Substitutions in a nanobody against an anti-anti-sigma factor

The target is an anti-anti-sigma factor from Micrococcales, or possibly one domain of it: MPDANSSGQPSRSAGGGRAETGTVQTLLESAYTRLVLSGEVDVALSEELTEAVAEAEAAGLPVRVDVRHVQFMDSSGIALLARLASRTPGRLTLIRPPDVVRFLLEVTRIGDLVDIVEEEPADQGA

The starting nanobody, numbered sequentially along its chain rather than by an antibody scheme: DVQLQASGGGSVQAGGSLRLSCVASQNISDFLELGWYRQVPGSQRERVALIQRSYIRYAGSVEGRFTISRDNAKNSIYLQMNNLKPEDSAVYYCRAFKDGDYWGQGTQVTVSS

Here is the predicted structure of the unmutated complex.
């Protein structure tokens, strides 16, 4: 009786799920600074976004921003991307932008400042 | 540079209505985002209502009660607030985004039980 997969587990929430509180995490790696954004990236994250920009700027490395789990973004998130693009070296890389982020990049000029990737390049190490 | 002037706040009993206005110092027809946010002392500002191009989005706590709108001829953004509740009491700020991010000075809304 192979029933472990159905026993006692509720189905996932319907629709796109509930909106999640936004988060930002900064990871300093050897060749680049990684920012991981998730959930609703809006004004409620203003302090965390400001800190993330300051950390990335201080590190002085190229920046990769992972946006795959972003559910919503207002101009706070767009302002973050613009500041990173202007204050960190090289071109800003965005990893796996969902449709909500792609829409904003299309309707703003920020898309001209970033490289979009679905998979990260092999680690350059150098 | 864009200046935003918010007005229309005041005191009202629960169940009442208010209409907020925000006048911009320049044409707003090509702005990418227009919206209203609110803040209670000691908390961060929270999103209330946004227009991103033609898409309108509301916070769940106000959906069905508040309506955001714009009048490009008057360079104005509005927030019609109906069926107000005490938890709607806050300073309300308008926000606009084009090439930069602009905030109004805020207007106080106080809803008494």
């Amino acid at each position: 009786m192979p029933d472990a997969n159905s026993s006692g587990q509720p189905s996932r929430s319907a629709g796109g799920g509930r909106a999640e509180t936004g988060t930002v995490q900064t990871l300093l790696e050897s060749a680049y600074t990684r920012l991981v954004l998730s959930g609703e990236v809006d004004v409620a994250l203003s302090e965390e976004l400001t800190e993330a920009v300051a950390e990335a700027e201080a590190a002085g490395l190229p920046v990769r921003v992972d946006v795959r789990h972003v559910q919503f973004m207002d101009s706070s998130g767009i302002a973050l991307l613009a500041r990173l693009a202007s204050r960190t070296p090289g071109r800003l890389t965005l990893i796996r932008p969902p449709d909500v982020v792609r829409f904003l990049l299309e309707v703003t000029r920020i898309g001209d400042l970033v490289d979009i990737v679905e998979e990260e390049p092999a680690d350059q190490g150098a | 540079d864009v200046q935003l002037q918010a007005s229309g706040g005041g005191s009202v009993q629960a169940g009442g209505s208010l209409r907020l206005s925000c006048v911009a110092s320049q044409n707003i027809s090509d702005f990418l985002e227009l919206g209203w946010y609110r803040q209670v002392p000691g908390s961060q500002r929270e999103r209330v209502a946004l227009i991103q191009r033609s898409y309108i989005r509301y916070a769940g706590s106000v959906e069905g009660r508040f309506t955001i709108s714009r009048d490009n001829a008057k360079n104005s953004i509005y927030l019609q607030m109906n069926n107000l509740k005490p938890e709607d009491s806050a300073v309300y700020y308008c926000r606009a985004f084009k090439d930069g991010d602009y905030w109004g000075q805020g207007t106080q809304v106080t809803v008494s039980s």

Every structure and outcome here comes from computation, and none from an assay.

Problem: Is the mutant with L50N and R53Y, both in the binder's CDR2, predicted to bind the target more strongly?

Solution: No, it is predicted to bind more weakly, and we keep the starting sequence as the parent. In the parent, Leu50 rests against the target's Phe72, and Arg53 lies along its Phe103 and Val107. The mutant cannot be placed reliably on the target. A polar asparagine may suit Phe72 poorly, or a rigid tyrosine may fit worse than a flexible arginine, but we cannot separate the two.

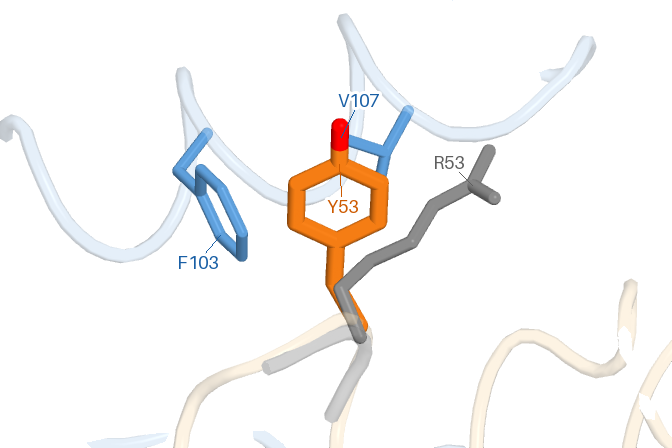
R53Y near target Phe103 and Val107, with the mutant laid onto the parent's pose; in all close-ups the old side chain is gray, the new one orange and the target's residues blue. The close-ups each come from a single predicted structure, whose polar contacts are dashed; the text goes by what most predictions agree on, which may be fewer bonds.

Problem: How would R95K, in CDR3, change the interaction with the target?

Solution: It is predicted to strengthen it, and this mutant becomes the parent sequence. Arg95 forms a salt bridge with the target's Asp74 and hydrogen bonds to its Ser75 and Ser76. Lysine keeps the positive charge but holds only the bond to Ser75. Its slimmer tip may be easier to accommodate, though the contacts alone do not explain the gain.

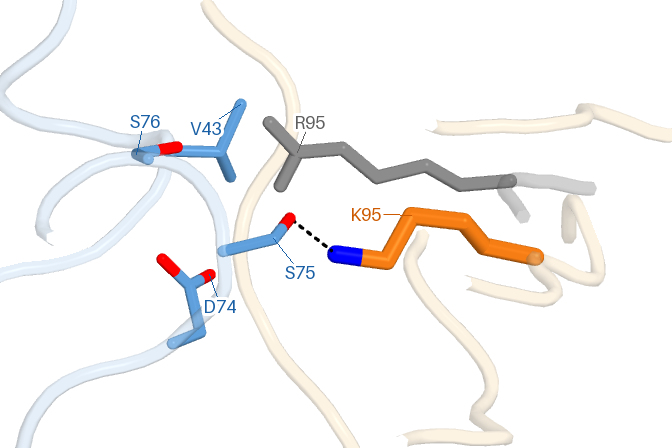
R95K beside target Val43, Asp74, Ser75 and Ser76.

Problem: With K95I at that same position, is binding tightened or loosened?

Solution: Greatly loosened, by the look of the prediction, so Lys95 stays. Isoleucine cannot make lysine's hydrogen bond to the target's Ser75, and no dependable binding arrangement emerges. We can infer that this polar spot, near the target's acidic Asp74, favors a long, positive hydrogen-bond donor over a branched hydrocarbon.

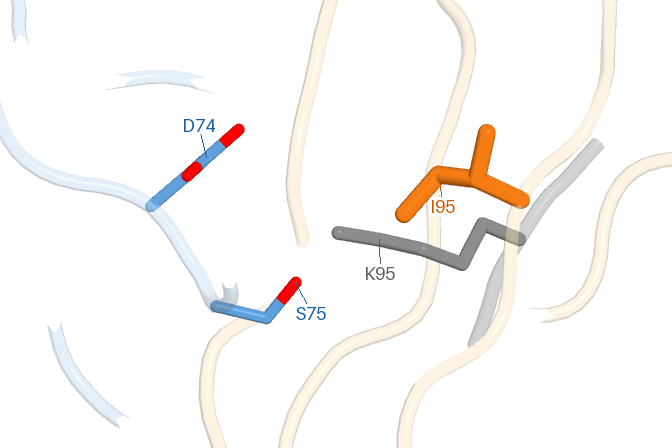
K95I beside target Asp74 and Ser75.

Problem: Is A59F, in CDR2, predicted to be an improvement on the parent sequence?

Solution: No, it is a predicted step backward, and we leave it out. Ala59 has no lasting contact with the target, whereas phenylalanine reaches the target's Phe72. The binder moves, however. Its Glu33 gains a hydrogen bond to target Ser75, but its Leu32 leaves Val107, its Arg53 leaves Phe103, and its Gln52 loses a bond to the Met73 backbone. The new aromatic contact seems to cost more than it brings.

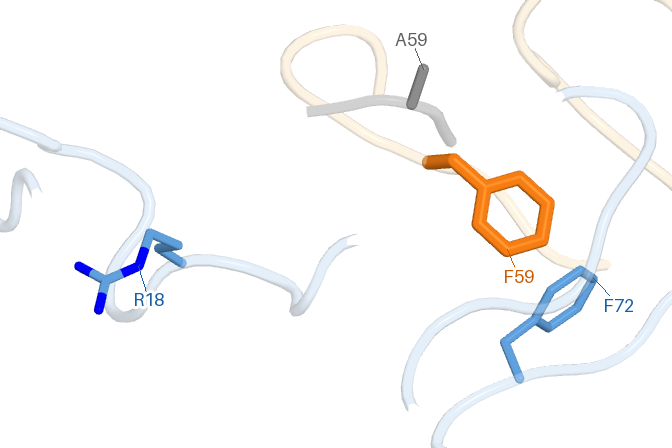
A59F with target Arg18 and Phe72.

Problem: How does the mutant with L50V and R53H, both in CDR2, stack up against the parent sequence on binding?

Solution: Roughly level in the prediction, so the parent stands. Valine touches the target's Phe72 as leucine does, and histidine takes over arginine's contact with its Phe103. Elsewhere, the binder's Leu32 slips off target Val107. The pair is probably tolerated because each new side chain can do the old one's job.

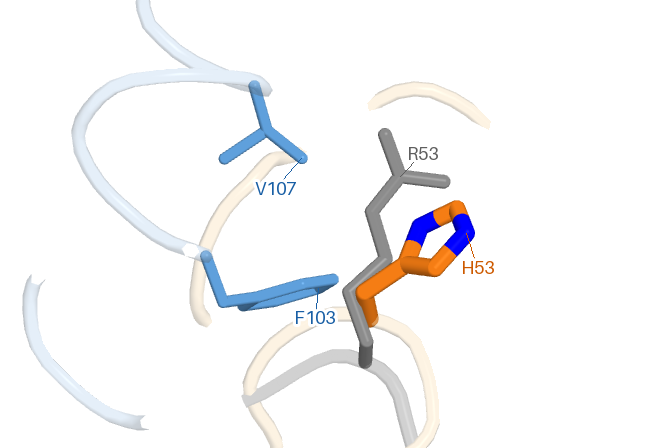
R53H with target Phe103 and Val107.

Problem: Would you expect L50W to help this binder engage the target?

Solution: No, it is expected to hinder engagement severely, and Leu50 is retained. Leucine sits against the target's Phe72, but with tryptophan the model finds no convincing way to seat the binder. Since leucine and valine both make that contact, the likely trouble is size: a double ring may leave the two surfaces unable to close.

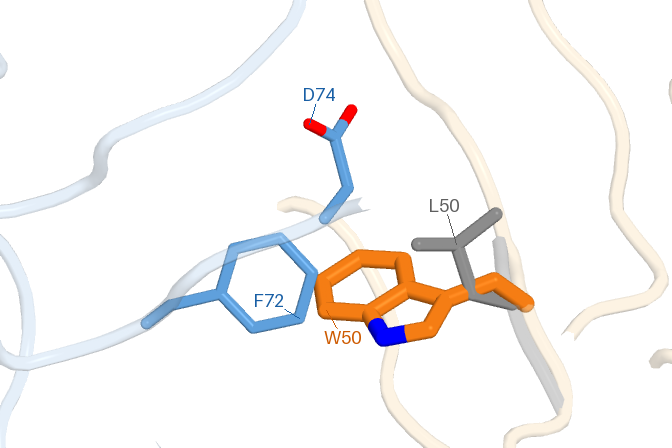
L50W near target Phe72 and Asp74, with the mutant laid onto the parent's pose.

Problem: Is the E33K mutant, altered in CDR1, predicted to bind the target more strongly?

Solution: No, it is predicted to bind far more weakly, so Glu33 stays. This glutamate lies against the target's Asp74, negative beside negative, and hydrogen bonds to the backbone of its Ser75. Reversing the charge might seem attractive, yet the mutant has no reliable placement. Lysine cannot accept a hydrogen bond from a backbone amide, and that may matter more than the repulsion.

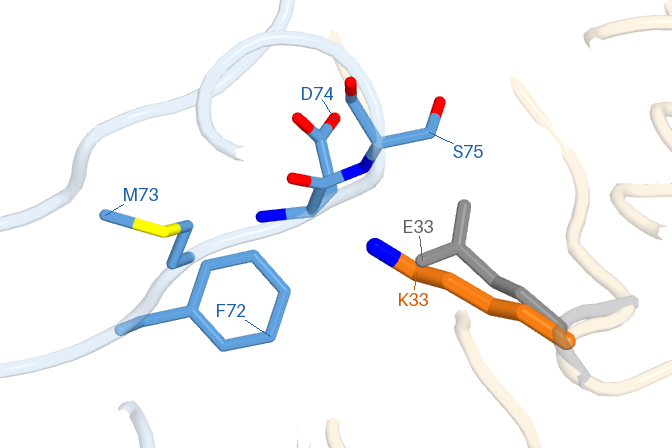
E33K near target Phe72, Met73, Asp74 and Ser75, with the mutant laid onto the parent's pose.

Problem: How would E33V change the interaction with the target?

Solution: It is predicted to weaken it sharply, and the parent is unchanged. Valine removes the like charge beside the target's Asp74 without adding a positive one, and still the complex is too uncertain to read. What valine shares with lysine is an inability to accept that bond from the target's Ser75 backbone.

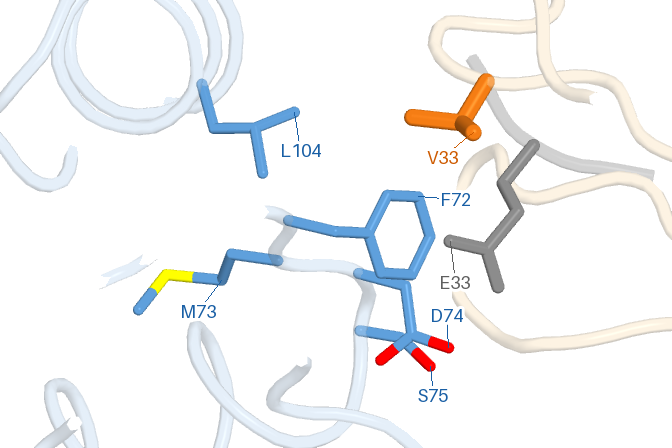
E33V with target Phe72, Met73, Asp74, Ser75 and Leu104.

Problem: With E33L, is binding tightened or loosened?

Solution: Much loosened, according to the model, so we keep glutamate. Leucine comes closer to glutamate's length and could in principle cover the target's Asp74, but again no trustworthy arrangement appears. Restoring bulk is apparently not enough, which points to the carboxylate and its bond to the target's Ser75.

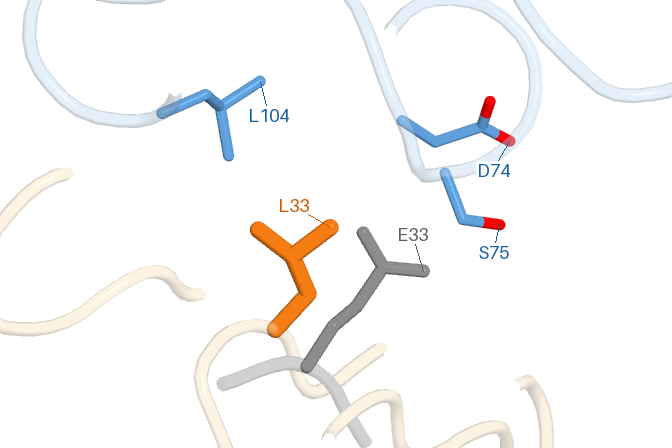
E33L with target Asp74, Ser75 and Leu104.

Problem: Is R57N, in CDR2, predicted to be an improvement on the parent sequence?

Solution: Yes, a large predicted improvement, and this mutant is the new parent. Both arginine and asparagine touch the target's Phe72, so the contacts do not account for the difference. The binder does settle into a different position, and perhaps a short, neutral side chain permits a fit that the long, charged one obstructs.

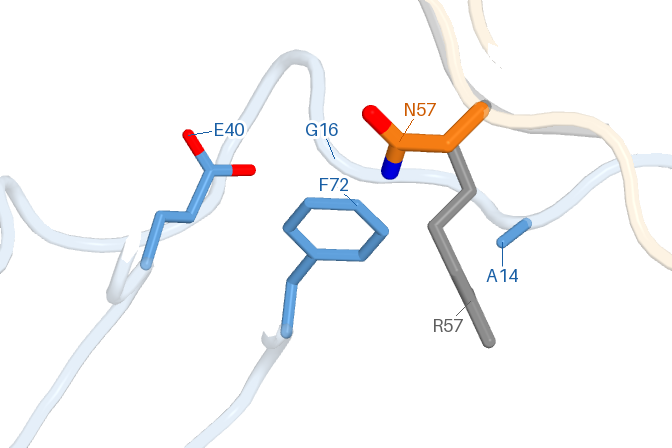
R57N with target Ala14, Gly16, Glu40 and Phe72, the old binder laid onto the new pose.

Problem: How does the mutant with L32F in CDR1 and N57D in CDR2 stack up against the parent sequence?

Solution: Behind it on predicted binding, and neither substitution is kept. Leu32 touches the target's Val107 and Thr108, and phenylalanine adds its Leu104. Aspartate preserves asparagine's contact with target Phe72, and as the binder repositions, its Tyr55 meets target Phe103. The added contacts do not explain the decline. Either the bulkier ring or a negative charge against an aromatic face could be responsible.

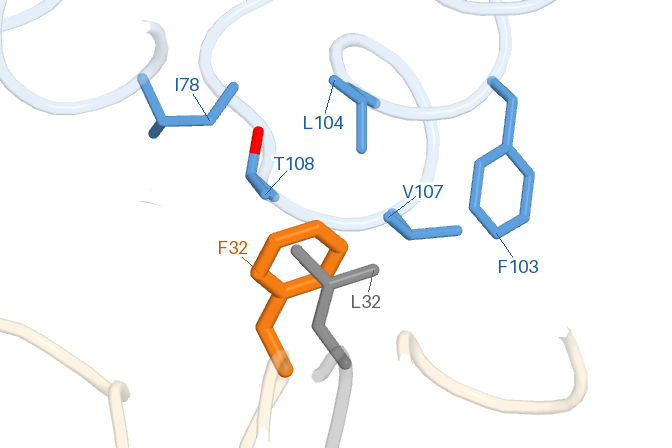
L32F with target Ile78, Phe103, Leu104, Val107 and Thr108.

Problem: Would you expect F97M, in CDR3, to help this binder engage the target?

Solution: No, it should hinder engagement badly on this prediction, so Phe97 remains. Its ring covers the target's Ser75 and Ile78. Methionine keeps Ser75 but loses Ile78, and the binder sits differently. Both side chains are hydrophobic, so the broad, rigid shape of the ring is probably what suits this helix.

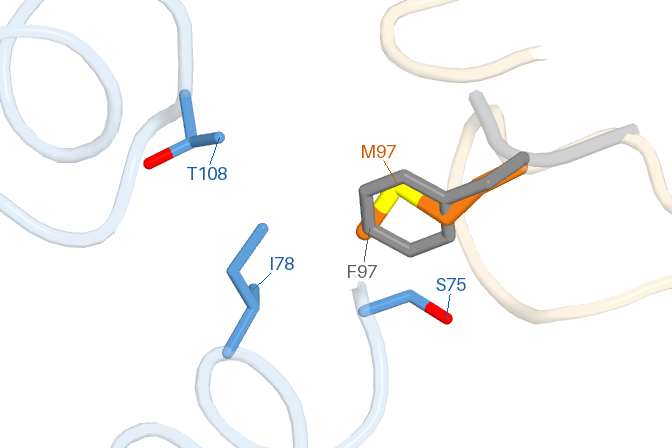
F97M with target Ser75, Ile78 and Thr108.

Problem: Is the mutant with K95T and F97N, both in CDR3, predicted to bind the target more strongly?

Solution: No, it is predicted to bind much more weakly, and we discard it. Threonine makes no lasting contact where lysine bonds to the target's Ser75, and asparagine keeps phenylalanine's contact with Ser75 but not with Ile78. The binder shifts, bringing its Tyr55 to target Phe103 and its Trp103 to target Val43, evidently without making up the loss. Both new side chains may simply be too short, but we cannot apportion the blame.

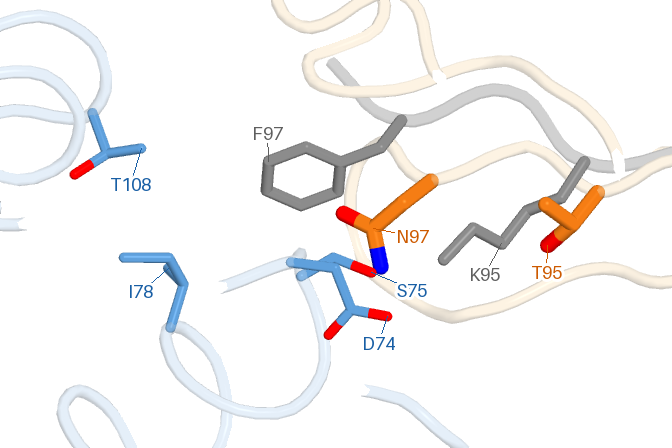
F97N and K95T with target Asp74, Ser75, Ile78 and Thr108.

Problem: How would Y58F in CDR2, together with K95T in CDR3, change the interaction with the target?

Solution: The pair is predicted to weaken it greatly, and the parent stays as it is. The binder's Tyr58 has no persistent target contact, while its Lys95 bonds to target Ser75; the mutant cannot be positioned with any assurance. Suspicion falls on K95T, since every move away from a positive residue there has fared badly, but Y58F is untested alone.

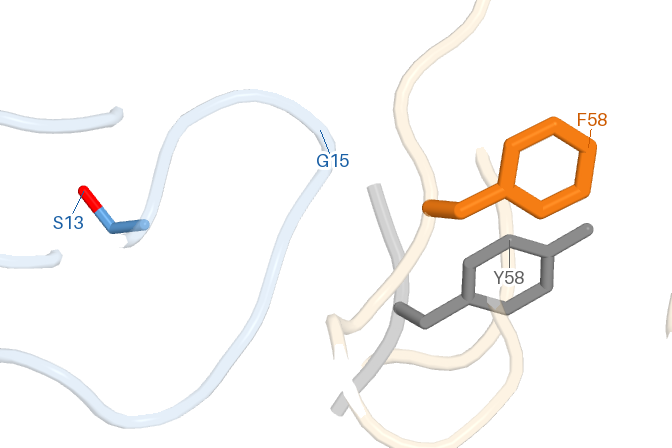
Y58F with target Ser13 and Gly15.

Problem: With Y55R, in CDR2, is binding tightened or loosened?

Solution: Tightened, by the look of the model, and Arg55 joins the parent sequence. Tyr55 has no stable contact in the parent. Arginine forms a salt bridge with the target's Asp99 and lies against its Phe103, plausibly a good match for a long side chain with a charged tip. As the binder adjusts, its Arg53 leaves Phe103, its Gln44 bonds to the target's Ala44 backbone, and its Trp103 meets target Val43.

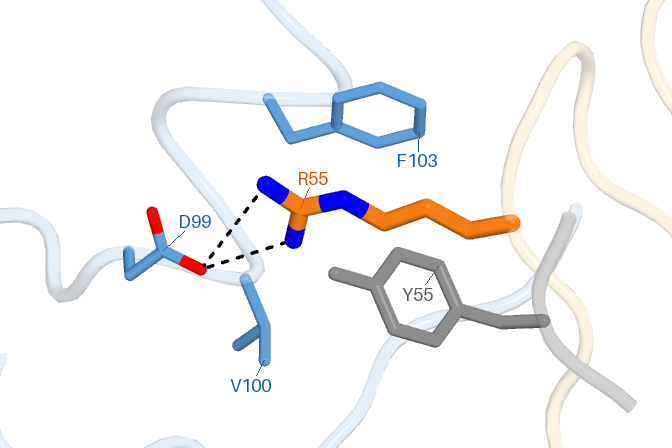
Y55R with target Asp99, Val100 and Phe103.

Problem: Is the mutant with L34M in CDR1 and Q52W in CDR2 predicted to be an improvement on the parent sequence?

Solution: Yes, a predicted improvement, and both substitutions are carried forward. Neither leucine nor methionine at 34 steadily touches the target. Gln52 meets the target's Phe72 and bonds to its Met73 backbone; tryptophan does both, and also reaches Asp74, Ser75, Ile78, Leu104 and Thr108. With the binder reseated, its Leu50 gains target Asp74, while its Glu33 loses some packing against Ser75 and its Trp103 leaves Val43. A large ring that still donates a hydrogen bond is the likely source of the gain, though L34M may contribute.

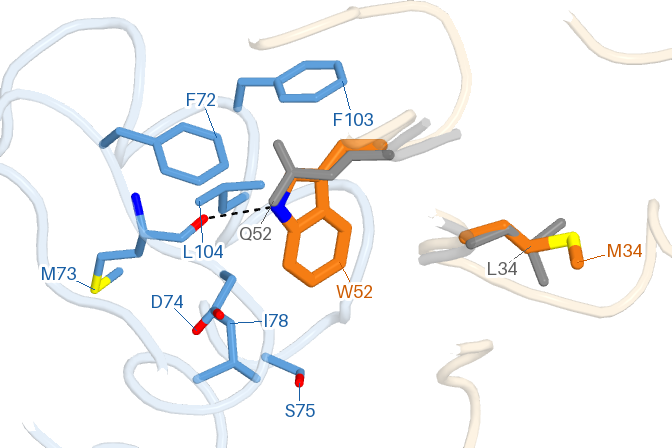
Q52W and L34M with target Phe72, Met73, Asp74, Ser75, Ile78, Phe103 and Leu104.

Problem: How does L32F, now on its own, stack up against the parent sequence on binding?

Solution: Behind it in the prediction, so Leu32 stays. Leucine here touches the target's Thr108, and phenylalanine adds its Val107. But the binder's Trp52 trades target Ile78 for Phe103, and its Glu33 and Leu50 both lose their packing against target Asp74. The larger ring seems to gain at the edge by disturbing the center.

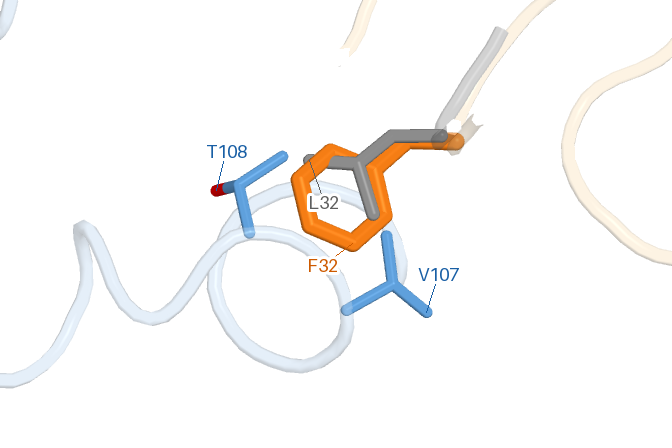
L32F with target Val107 and Thr108.

Problem: Would you expect S54T, in CDR2, to help this binder engage the target?

Solution: No, predicted engagement seems unaffected, and we keep Ser54. Serine only grazes the target's Phe103, and threonine makes no regular contact at all. An extra methyl group probably matters little at so peripheral a position.

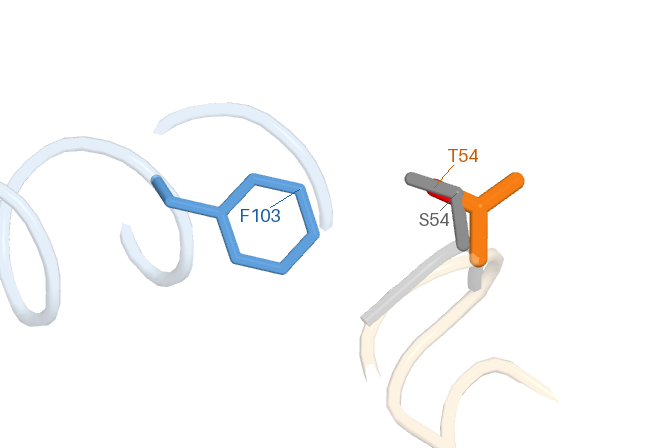
S54T with target Phe103.

Problem: Is E33L, made on the present parent sequence, predicted to bind the target more strongly?

Solution: No, it is predicted to bind far more weakly, and Glu33 is retained. Glutamate still lies against the target's Asp74 and bonds to its Ser75 backbone, and with leucine the binder again has no credible position. The gains elsewhere apparently cannot replace that polar anchor.

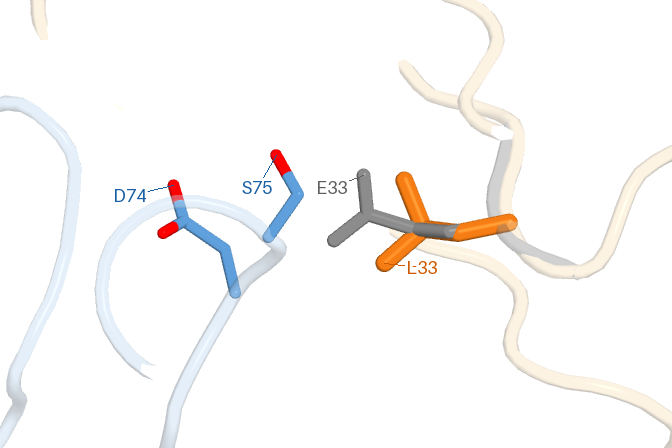
E33L near target Asp74 and Ser75, with the mutant laid onto the parent's pose.

The best design overall carries L34M, Q52W, Y55R, R57N and R95K. It is predicted to bind far better than the start, and its interface is modelled with confidence: DVQLQASGGGSVQAGGSLRLSCVASQNISDFLEMGWYRQVPGSQRERVALIWRSRINYAGSVEGRFTISRDNAKNSIYLQMNNLKPEDSAVYYCKAFKDGDYWGQGTQVTVSS

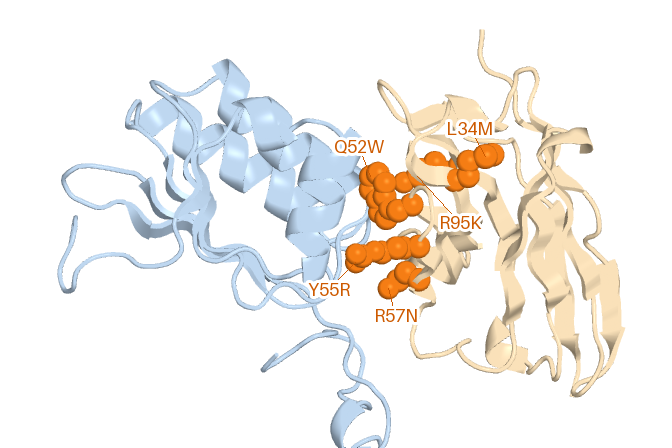
The whole final complex, with the target pale blue, the binder pale orange and the side chains that differ from the start as orange spheres.

What, then, does this target want from a binder? Around its stretch from Phe72 to Ser75, the predictions favor glutamate at binder position 33 to bond with the backbone, lysine at 95 to reach Ser75, a modest aliphatic side chain at 50, and a short, neutral asparagine at 57. Toward its helices, they favor phenylalanine at 97 against Ile78, leucine at 32 against Thr108, and arginine at 55 for Asp99 and Phe103. Tryptophan at 52, introduced along with Met34, spans the two regions.

The binder's framework supports these in the model: Tyr37 bonds to target Asp74, Arg47 pairs with target Glu40 and Asp42, and Gln44 bonds to the target's Ala44 backbone. None of these positions is varied here, so their importance is untested.

The predictions argue against added aromatic bulk at binder positions 32, 50 and 59, against giving up the ring at 97 or the positive side chain at 95, and against removing Glu33 merely because it sits beside a like charge. They favor a new contact when the central ones survive it.